Scientist: The target is ParE1, the toxin component of a type II toxin-antitoxin system from Maricaulaceae.

Target sequence: MTTVRLTRRAAATLADIADWTFSRFGPQQAEIYRAELITTCQGLITPSPIERCVDGFGPAASGPVLYVRASMHFIVFRRMRPDVEILDFLHVRSDLAARLEALGKEL

Starting minibinder: DDDDDDDDEEREARRARRLERRGRRFLYALRRIKEAIKRLPPDPNGPVGWIEIDDPYYALVLRDDDGNVLERHRFPDDDDDDDDD

Structure prediction before any mutation:
């Protein structure tokens, strides 16, 4: 059985995104956006060529860190066979390199 | 007949209400999970608890380090779905 799991950090970020989109755009648009994020997360069960590998992470027992884009966020994840672990959501306009470097220090 | 036009508008209104309810439920579930995580024992060197996304029901499941379910929030269901197709 393959599942998509969020870390504590990723779940907190998702809650922050939900709060922000709800307050700025209202509940209908927030649900559309959140549905897009969740659908993309579940699609990660199947590897695809749109996944990108994060440079700068050394080889680890848990495998490479990957990311894909869903609308205005990058979904950062790794494959913990048989599961997918979502590590964080990073806004596409954020300093991606700095955010990924900080995330890598916690691995 | 005229029901086709009324059905389309009413169908759109029901979809909008369902989206609103789902958005509010999802936000509520995430807020609950965020608060529940604060109550977990801190362990900087221990395993990380996580939340599962459980398709097709869009369930958010918080588990402790032993795998016990602490929170489960199922998304929905069409609570106010009626006989309209």
């Amino acid at each position: 059985m393959t599942t998509v799991r969020l870390t504590r950090r990723a779940a907190a970020t998702l809650a922050d995104i939900a709060d922000w989109t709800f307050s700025r755009f209202g509940p209908q648009q927030a649900e559309i956006y959140r549905a897009e994020l969740i659908t993309t997360c579940q699609g990660l069960i199947t590897p695809s060529p749109i996944e990108r590998c994060v440079d700068g992470f050394g080889p680890a027992a848990s495998g490479p860190v990957l990311y894909v884009r869903a609308s205005m966020h990058f979904i950062v994840f790794r494959r913990m066979r048989p599961d997918v672990e979502i590590l964080d959501f990073l806004h596409v306009r954020s300093d991606l390199a700095a955010r990924l470097e900080a995330l890598g220090k916690e691995l | 007949d005229d029901d086709d036009d009324d059905d389309d508008e009413e169908r759109e209104a029901r979809r909008a209400r369902r989206l609103e309810r789902r958005g509010r439920r999802f936000l509520y579930a995430l807020r609950r999970i965020k608060e529940a995580i604060k109550r977990l024992p801190p362990d900087p060197n221990g395993p990380v608890g996580w939340i599962e996304i459980d398709d097709p029901y869009y369930a958010l499941v918080l588990r402790d380090d032993d795998g016990n379910v602490l929170e489960r929030h199922r998304f929905p269901d069409d609570d106010d779905d009626d006989d309209d197709d």

Colleague: None of these binders has been made or tested; all structures and binding effects are predictions.

Scientist: What do the binder changes Arg22Leu and Ile37Leu do?

Colleague: Predicted binding is essentially unchanged, so neither is kept. Both lie in the binder's helix. Leu22 still touches the target's Glu31 but cannot form arginine's salt bridge. Leu37 adds a hydrogen bond to the target's Arg8 through its backbone and reaches Ala11 and Ala12. The loss and gains may offset each other, or all be minor.

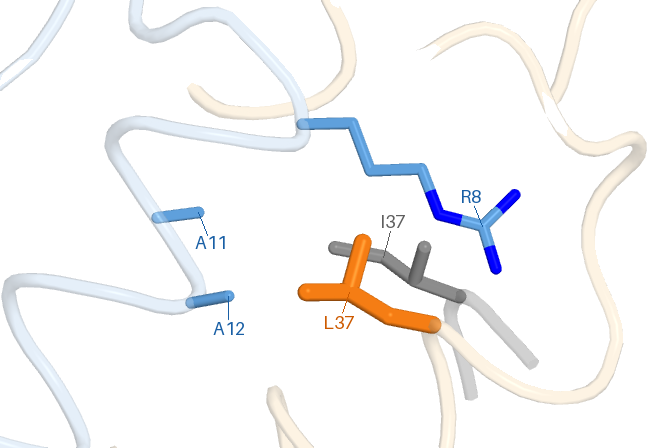
Ile37Leu beside the target's Arg8, Ala11 and Ala12, with the old side chain gray, the new one orange and target residues blue. Dashes in these pictures mark polar contacts in a single prediction; the text counts only contacts that most of the models share.

Scientist: And Leu30Met, in the same helix?

Colleague: It is predicted to boost binding and becomes the baseline. Leucine rests against the target's Leu14 and Ala15; methionine keeps both and extends to Ala18. A flexible, unbranched chain may settle more easily onto this nonpolar patch, though the extra contact need not be the reason.

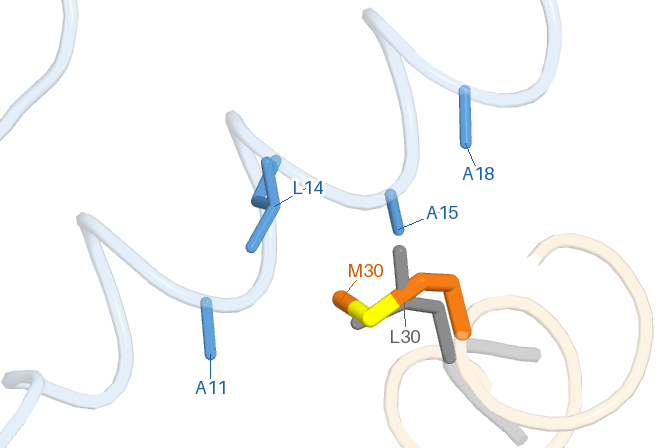
Leu30Met with the target's Ala11, Leu14, Ala15 and Ala18.

Scientist: What happens with Lys34Pro?

Colleague: The design ranks worse, and Lys34 stays. Proline retains the contact with the target's Ala15 but gives up the salt bridge to Asp16. It also lacks the backbone NH that a helix uses for hydrogen bonding, so lost charge pairing and helix strain are both plausible causes.

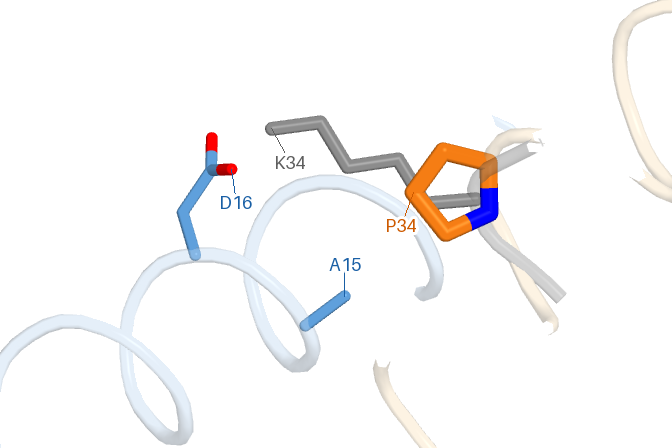
Lys34Pro with the target's Ala15 and Asp16.

Scientist: How about Pro41Ile, Pro44Gly and Tyr58Phe together?

Colleague: Predicted binding is improved, and all three join the baseline. In the binder's loop, Ile41 lies against the target's Arg8, which proline only grazes, while Gly44 stays peripheral. On the second strand, Phe58 loses tyrosine's hydrogen bond to the target's Arg34 but adds Leu6 and Leu14 to its contact with Ile38, a setting that plausibly suits a nonpolar ring. The binder also shifts, and its Asp55 forms a salt bridge with Arg34. No single change can take the credit.

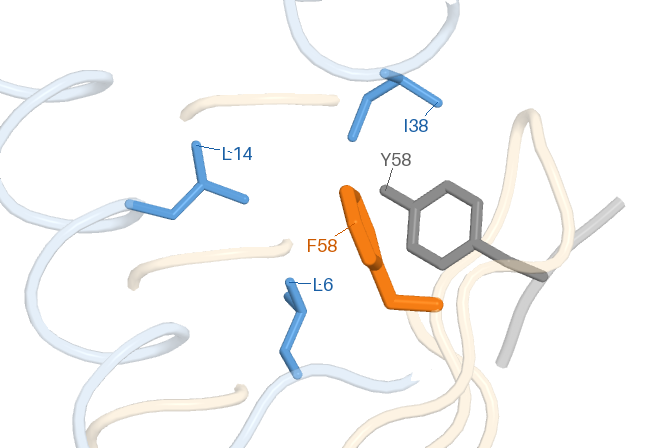
Tyr58Phe with the target's Leu6, Leu14 and Ile38, the old binder overlaid on the new pose.

Scientist: What comes of Ile37Gln with Trp50Phe?

Colleague: They rank about level with the baseline and are set aside. Gln37 only brushes the target's Arg8, where isoleucine makes firmer contact. On the binder's first strand, Phe50 lies against the target's Arg5 as tryptophan does, so the smaller ring seems sufficient.

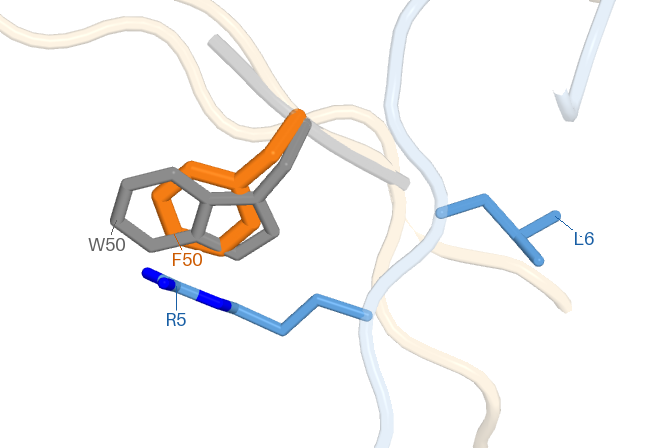
Trp50Phe with the target's Arg5 and Leu6.

Scientist: And Lys34His with Phe58Arg?

Colleague: That design is predicted to bind more weakly, so both are dropped. His34 touches the target's Ala15 but has no salt bridge to Asp16, as expected of a shorter, mostly uncharged side chain. Arg58 leaves the target's nonpolar Leu6, Leu14 and Ile38 and just skims Thr39. The binder's Asp55 loses its salt bridge too. Either change could be responsible, although losing the Asp16 pairing echoes the proline result.

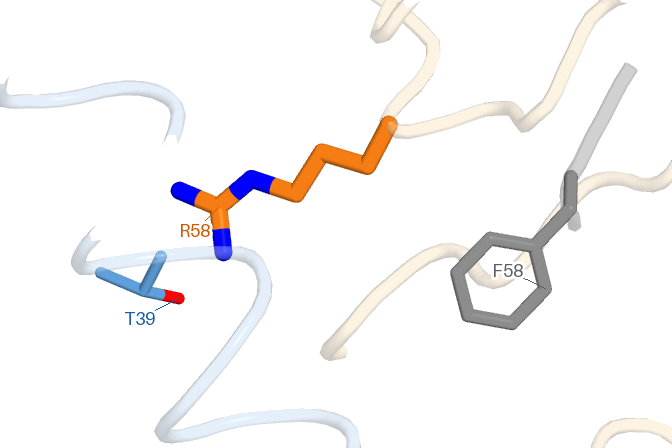
Phe58Arg with the target's Thr39, the old binder overlaid on the new pose.

Scientist: What about Gly49Leu and Ile53Phe, on the first strand?

Colleague: The pair ranks better and is carried forward. The binder shifts, and its strand pairs with the target's in a new register. Where glycine hardly meets the target, Leu49 touches Leu6 and Ala11 and takes over the backbone hydrogen bond to Leu6 from the binder's Ile51. Ile51 now pairs with the target's Val4, and position 53 moves from Val4 to Thr2. The Phe53 ring lies among the target's Val4, Ile38, Cys41 and Gln42. Longer strand pairing backed by larger nonpolar side chains probably helps, but the two changes cannot be separated.

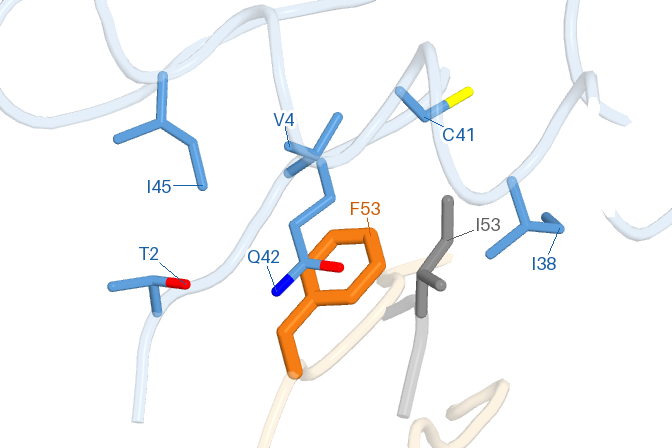
Ile53Phe with the target's Thr2, Val4, Ile38, Cys41, Gln42 and Ile45, the old binder overlaid on the new pose.

Scientist: How does Trp50Phe fare on this baseline, alongside Glu20Ala?

Colleague: There is no real change in predicted binding, and the baseline stands. In the helix, Ala20 touches the target's Pro27 as glutamate does, suggesting the charge is dispensable. Phe50 keeps the target's Arg5 but loses tryptophan's reach to Thr3 and Asp83, apparently at little cost.

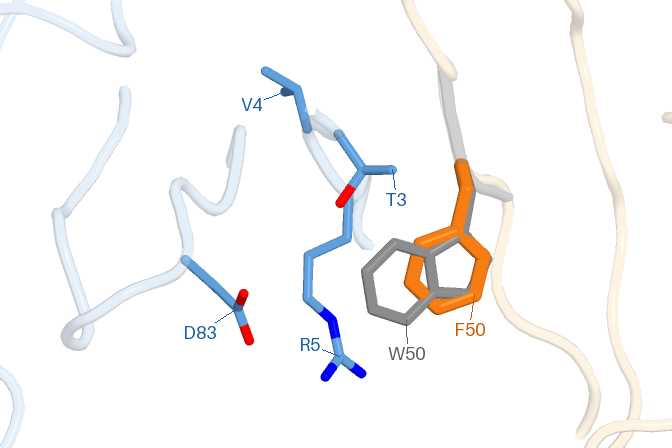
Trp50Phe with the target's Thr3, Val4, Arg5 and Asp83.

Scientist: What do Gly46Asp and Asp77Leu bring?

Colleague: The ranking hardly moves, so neither stays. Both are loop positions with little or no target contact beforehand. Asp46 gains a salt bridge to the target's Arg8, and Leu77 merely grazes Gln42. A charge pair on a loop may gain little because water competes for both partners.

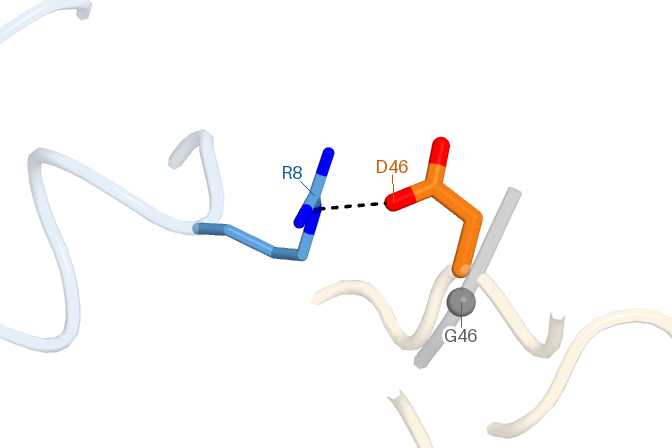
Gly46Asp with the target's Arg8.

Scientist: And Ile37Gln by itself?

Colleague: Predicted binding is about the same, and Ile37 remains. In this pose isoleucine only skims the target's Arg8 and Ala11. Gln37 makes a backbone hydrogen bond to Arg8, while the binder's Met30 and Ile51 lose touch with the target's Ala18 and Cys41, respectively. The position appears tolerant of polar and nonpolar residues alike.

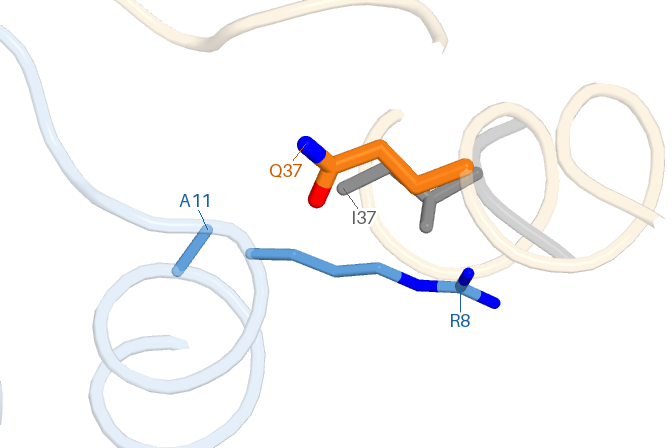
Ile37Gln with the target's Arg8 and Ala11.

Scientist: What does Asp84Pro do?

Colleague: It ranks much like the baseline and is not adopted. The position is in the binder's acidic tail, where neither residue makes lasting contact with the target.

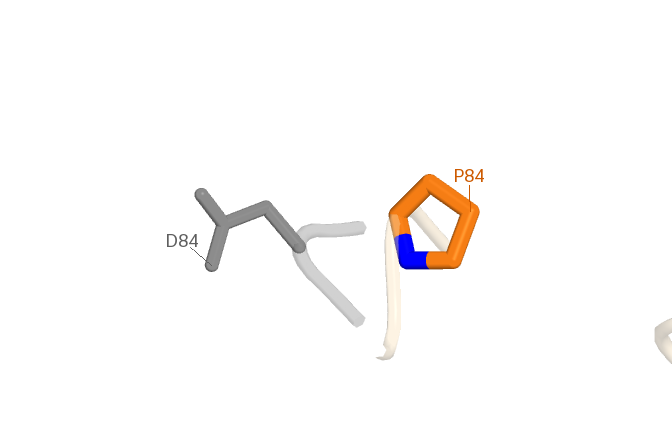
Asp84Pro, with no target residue near enough to draw.

Scientist: How about Ala16Tyr, in the helix?

Colleague: It leaves predicted binding roughly unchanged, so alanine stays. Alanine scarcely reaches the target's Gln28, whereas tyrosine lies against it and forms a hydrogen bond. The contacts don't explain why that brings no benefit.

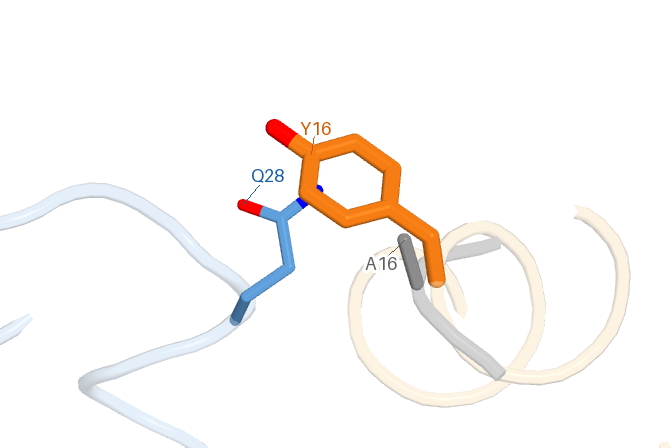
Ala16Tyr with the target's Gln28.

Scientist: And Met30Ile?

Colleague: The two rank about equally, and methionine is retained. Isoleucine holds the target's Leu14 and Ala15 but misses Ala18. So reaching Ala18 seems unnecessary, and an unbranched chain is not required either. Isoleucine touches the same residues as the original leucine, which leaves methionine's earlier advantage unexplained.

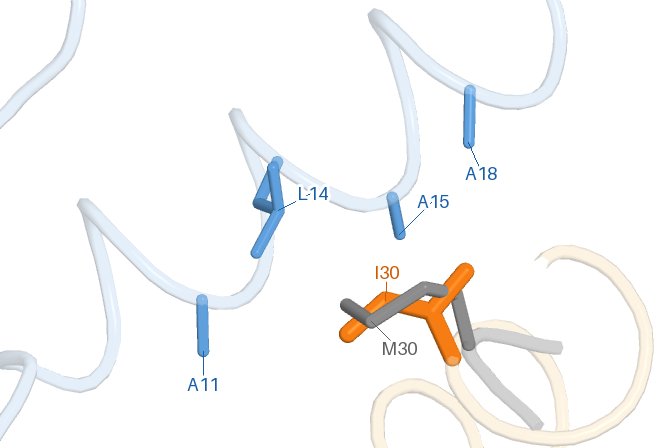
Met30Ile with the target's Ala11, Leu14, Ala15 and Ala18.

Scientist: What about a round combining Arg22Lys, Ile37Gln and Ala59Thr?

Colleague: Predicted binding holds steady, and none is kept. Lys22 preserves the positive charge and the contact with the target's Glu31. Gln37, like isoleucine, only brushes the target's Arg8 and Ala11. Position 59, on the second strand, has no stable target contact with either residue.

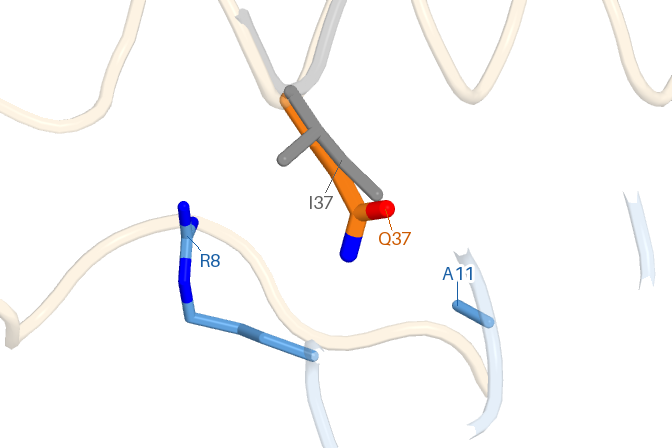
Ile37Gln with the target's Arg8 and Ala11.

Scientist: What happens with Asp55Leu and Phe58Ala?

Colleague: They make no clear difference to the ranking, so the baseline is unaltered. Leu55 gives up the loop's hydrogen bond to the target's Gln42. Ala58 loses the ring's contact with the target's Arg34 and hardly reaches Ile38. Meanwhile the binder's Phe75 meets Arg34 and its Ile51 meets Ile38, which may compensate. A ring at 58 does not appear essential in this pose.

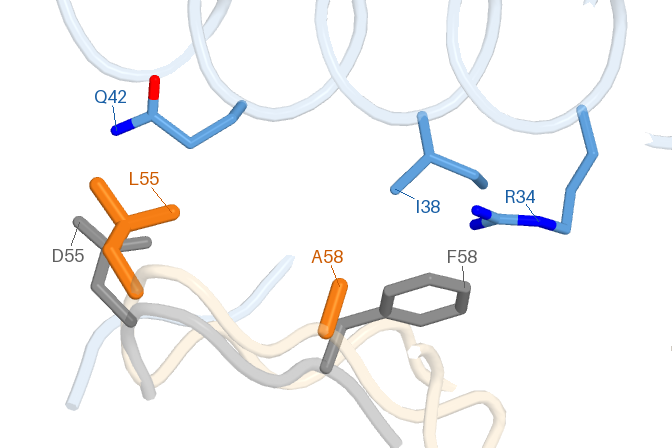
Phe58Ala and Asp55Leu with the target's Arg34, Ile38 and Gln42.

Scientist: And Ile51His, on the first strand?

Colleague: It is predicted to diminish binding sharply and is discarded. Ile51 pairs its backbone with the target's Val4 and sets its side chain against Leu6 and Cys41. Histidine keeps no stable contact at all. Its neighbours in the binder let go too: Glu52 leaves the target's Met1 and Thr3, and Phe53 loses its backbone bond to Thr2. A polar ring probably fits this nonpolar site poorly and loosens the strand pairing around it.

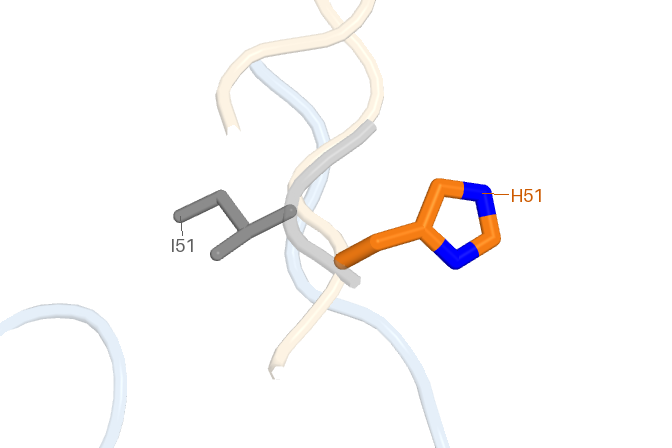
Ile51His, the old binder overlaid on the new pose, with no target residue near enough to draw.

Scientist: How do Asp7Ser, Asn45Asp and Tyr57Leu fare?

Colleague: The design ranks about the same, and they are left out. Position 7 in the helix and position 57 on the second strand make no lasting target contact before or after. In the loop, Asp45 forms a backbone hydrogen bond to the target's Arg8, which asparagine only grazes. Again, an added polar contact there seems to count for little.

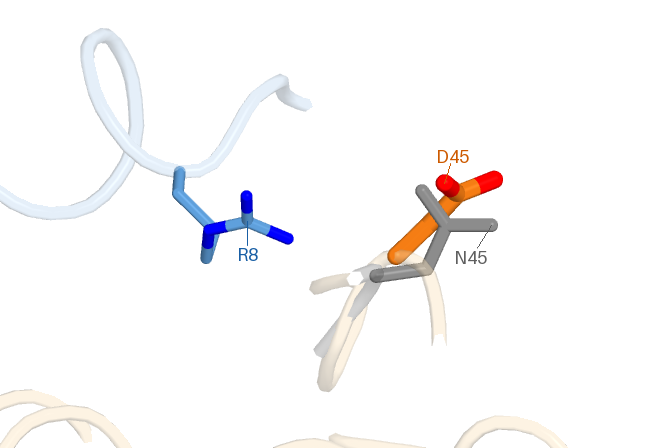
Asn45Asp with the target's Arg8.

Scientist: And Arg24Ile, in the helix?

Colleague: Predicted binding is effectively unchanged, so arginine stays. Arginine touches the target's Phe22 and Pro27, and isoleucine keeps only Phe22. A shorter nonpolar side chain appears to serve as well here.

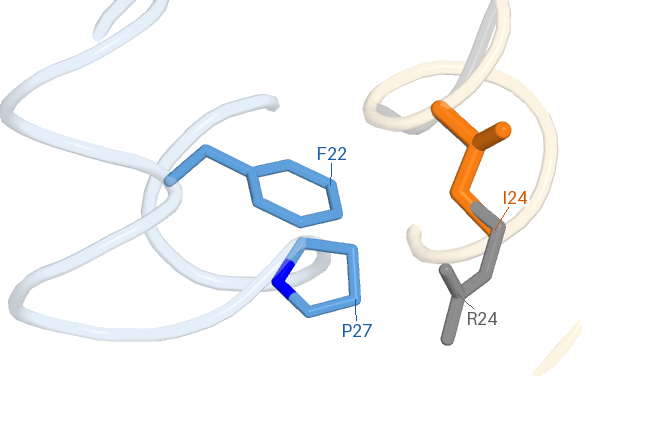
Arg24Ile with the target's Phe22 and Pro27.

Scientist: Which design comes out best overall?

Colleague: The one carrying Leu30Met, Pro41Ile, Pro44Gly, Gly49Leu, Ile53Phe and Tyr58Phe. It ranks far better than the start, and its interface is predicted with confidence.

Final sequence: DDDDDDDDEEREARRARRLERRGRRFLYAMRRIKEAIKRLIPDGNGPVLWIEFDDPYFALVLRDDDGNVLERHRFPDDDDDDDDD

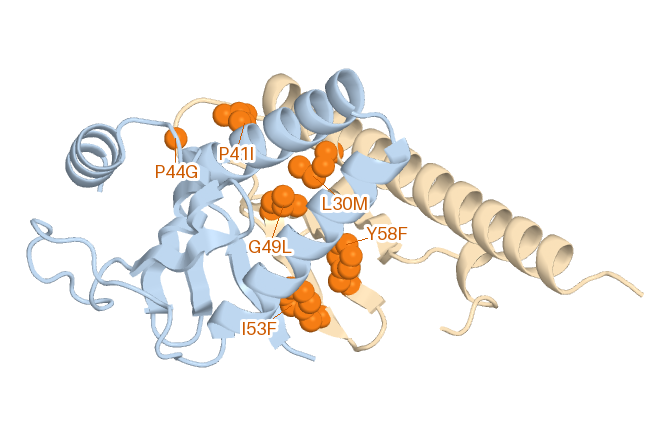
The final complex, with the target pale blue, the binder pale orange and side chains that differ from the start as orange spheres.

Scientist: So what does this target want from a binder?

Colleague: The predictions favor a strand paired with the target's Thr2, Val4 and Leu6, with nonpolar side chains at binder positions 49, 51 and 53. Ile51 is the clearest requirement, while Leu49 and Phe53 are supported as a pair. Position 50 accepts either tryptophan or phenylalanine against the target's Arg5.

On the binder's helix, they favor methionine or isoleucine at 30, over the target's Leu14 and Ala15, and lysine at 34, facing Asp16. The binder's Leu19, Phe26 and Leu27 add nonpolar contact, and its Arg31 pairs with the target's Asp19, though none of these is varied. Ile41, Gly44 and Phe58 are favored only as a group.

Extra polar contacts to the target's Arg8 or Gln28 bring no clear predicted gain. The predictions argue against proline at binder position 34, His34 combined with Arg58, and above all histidine at 51, in the middle of the paired strand.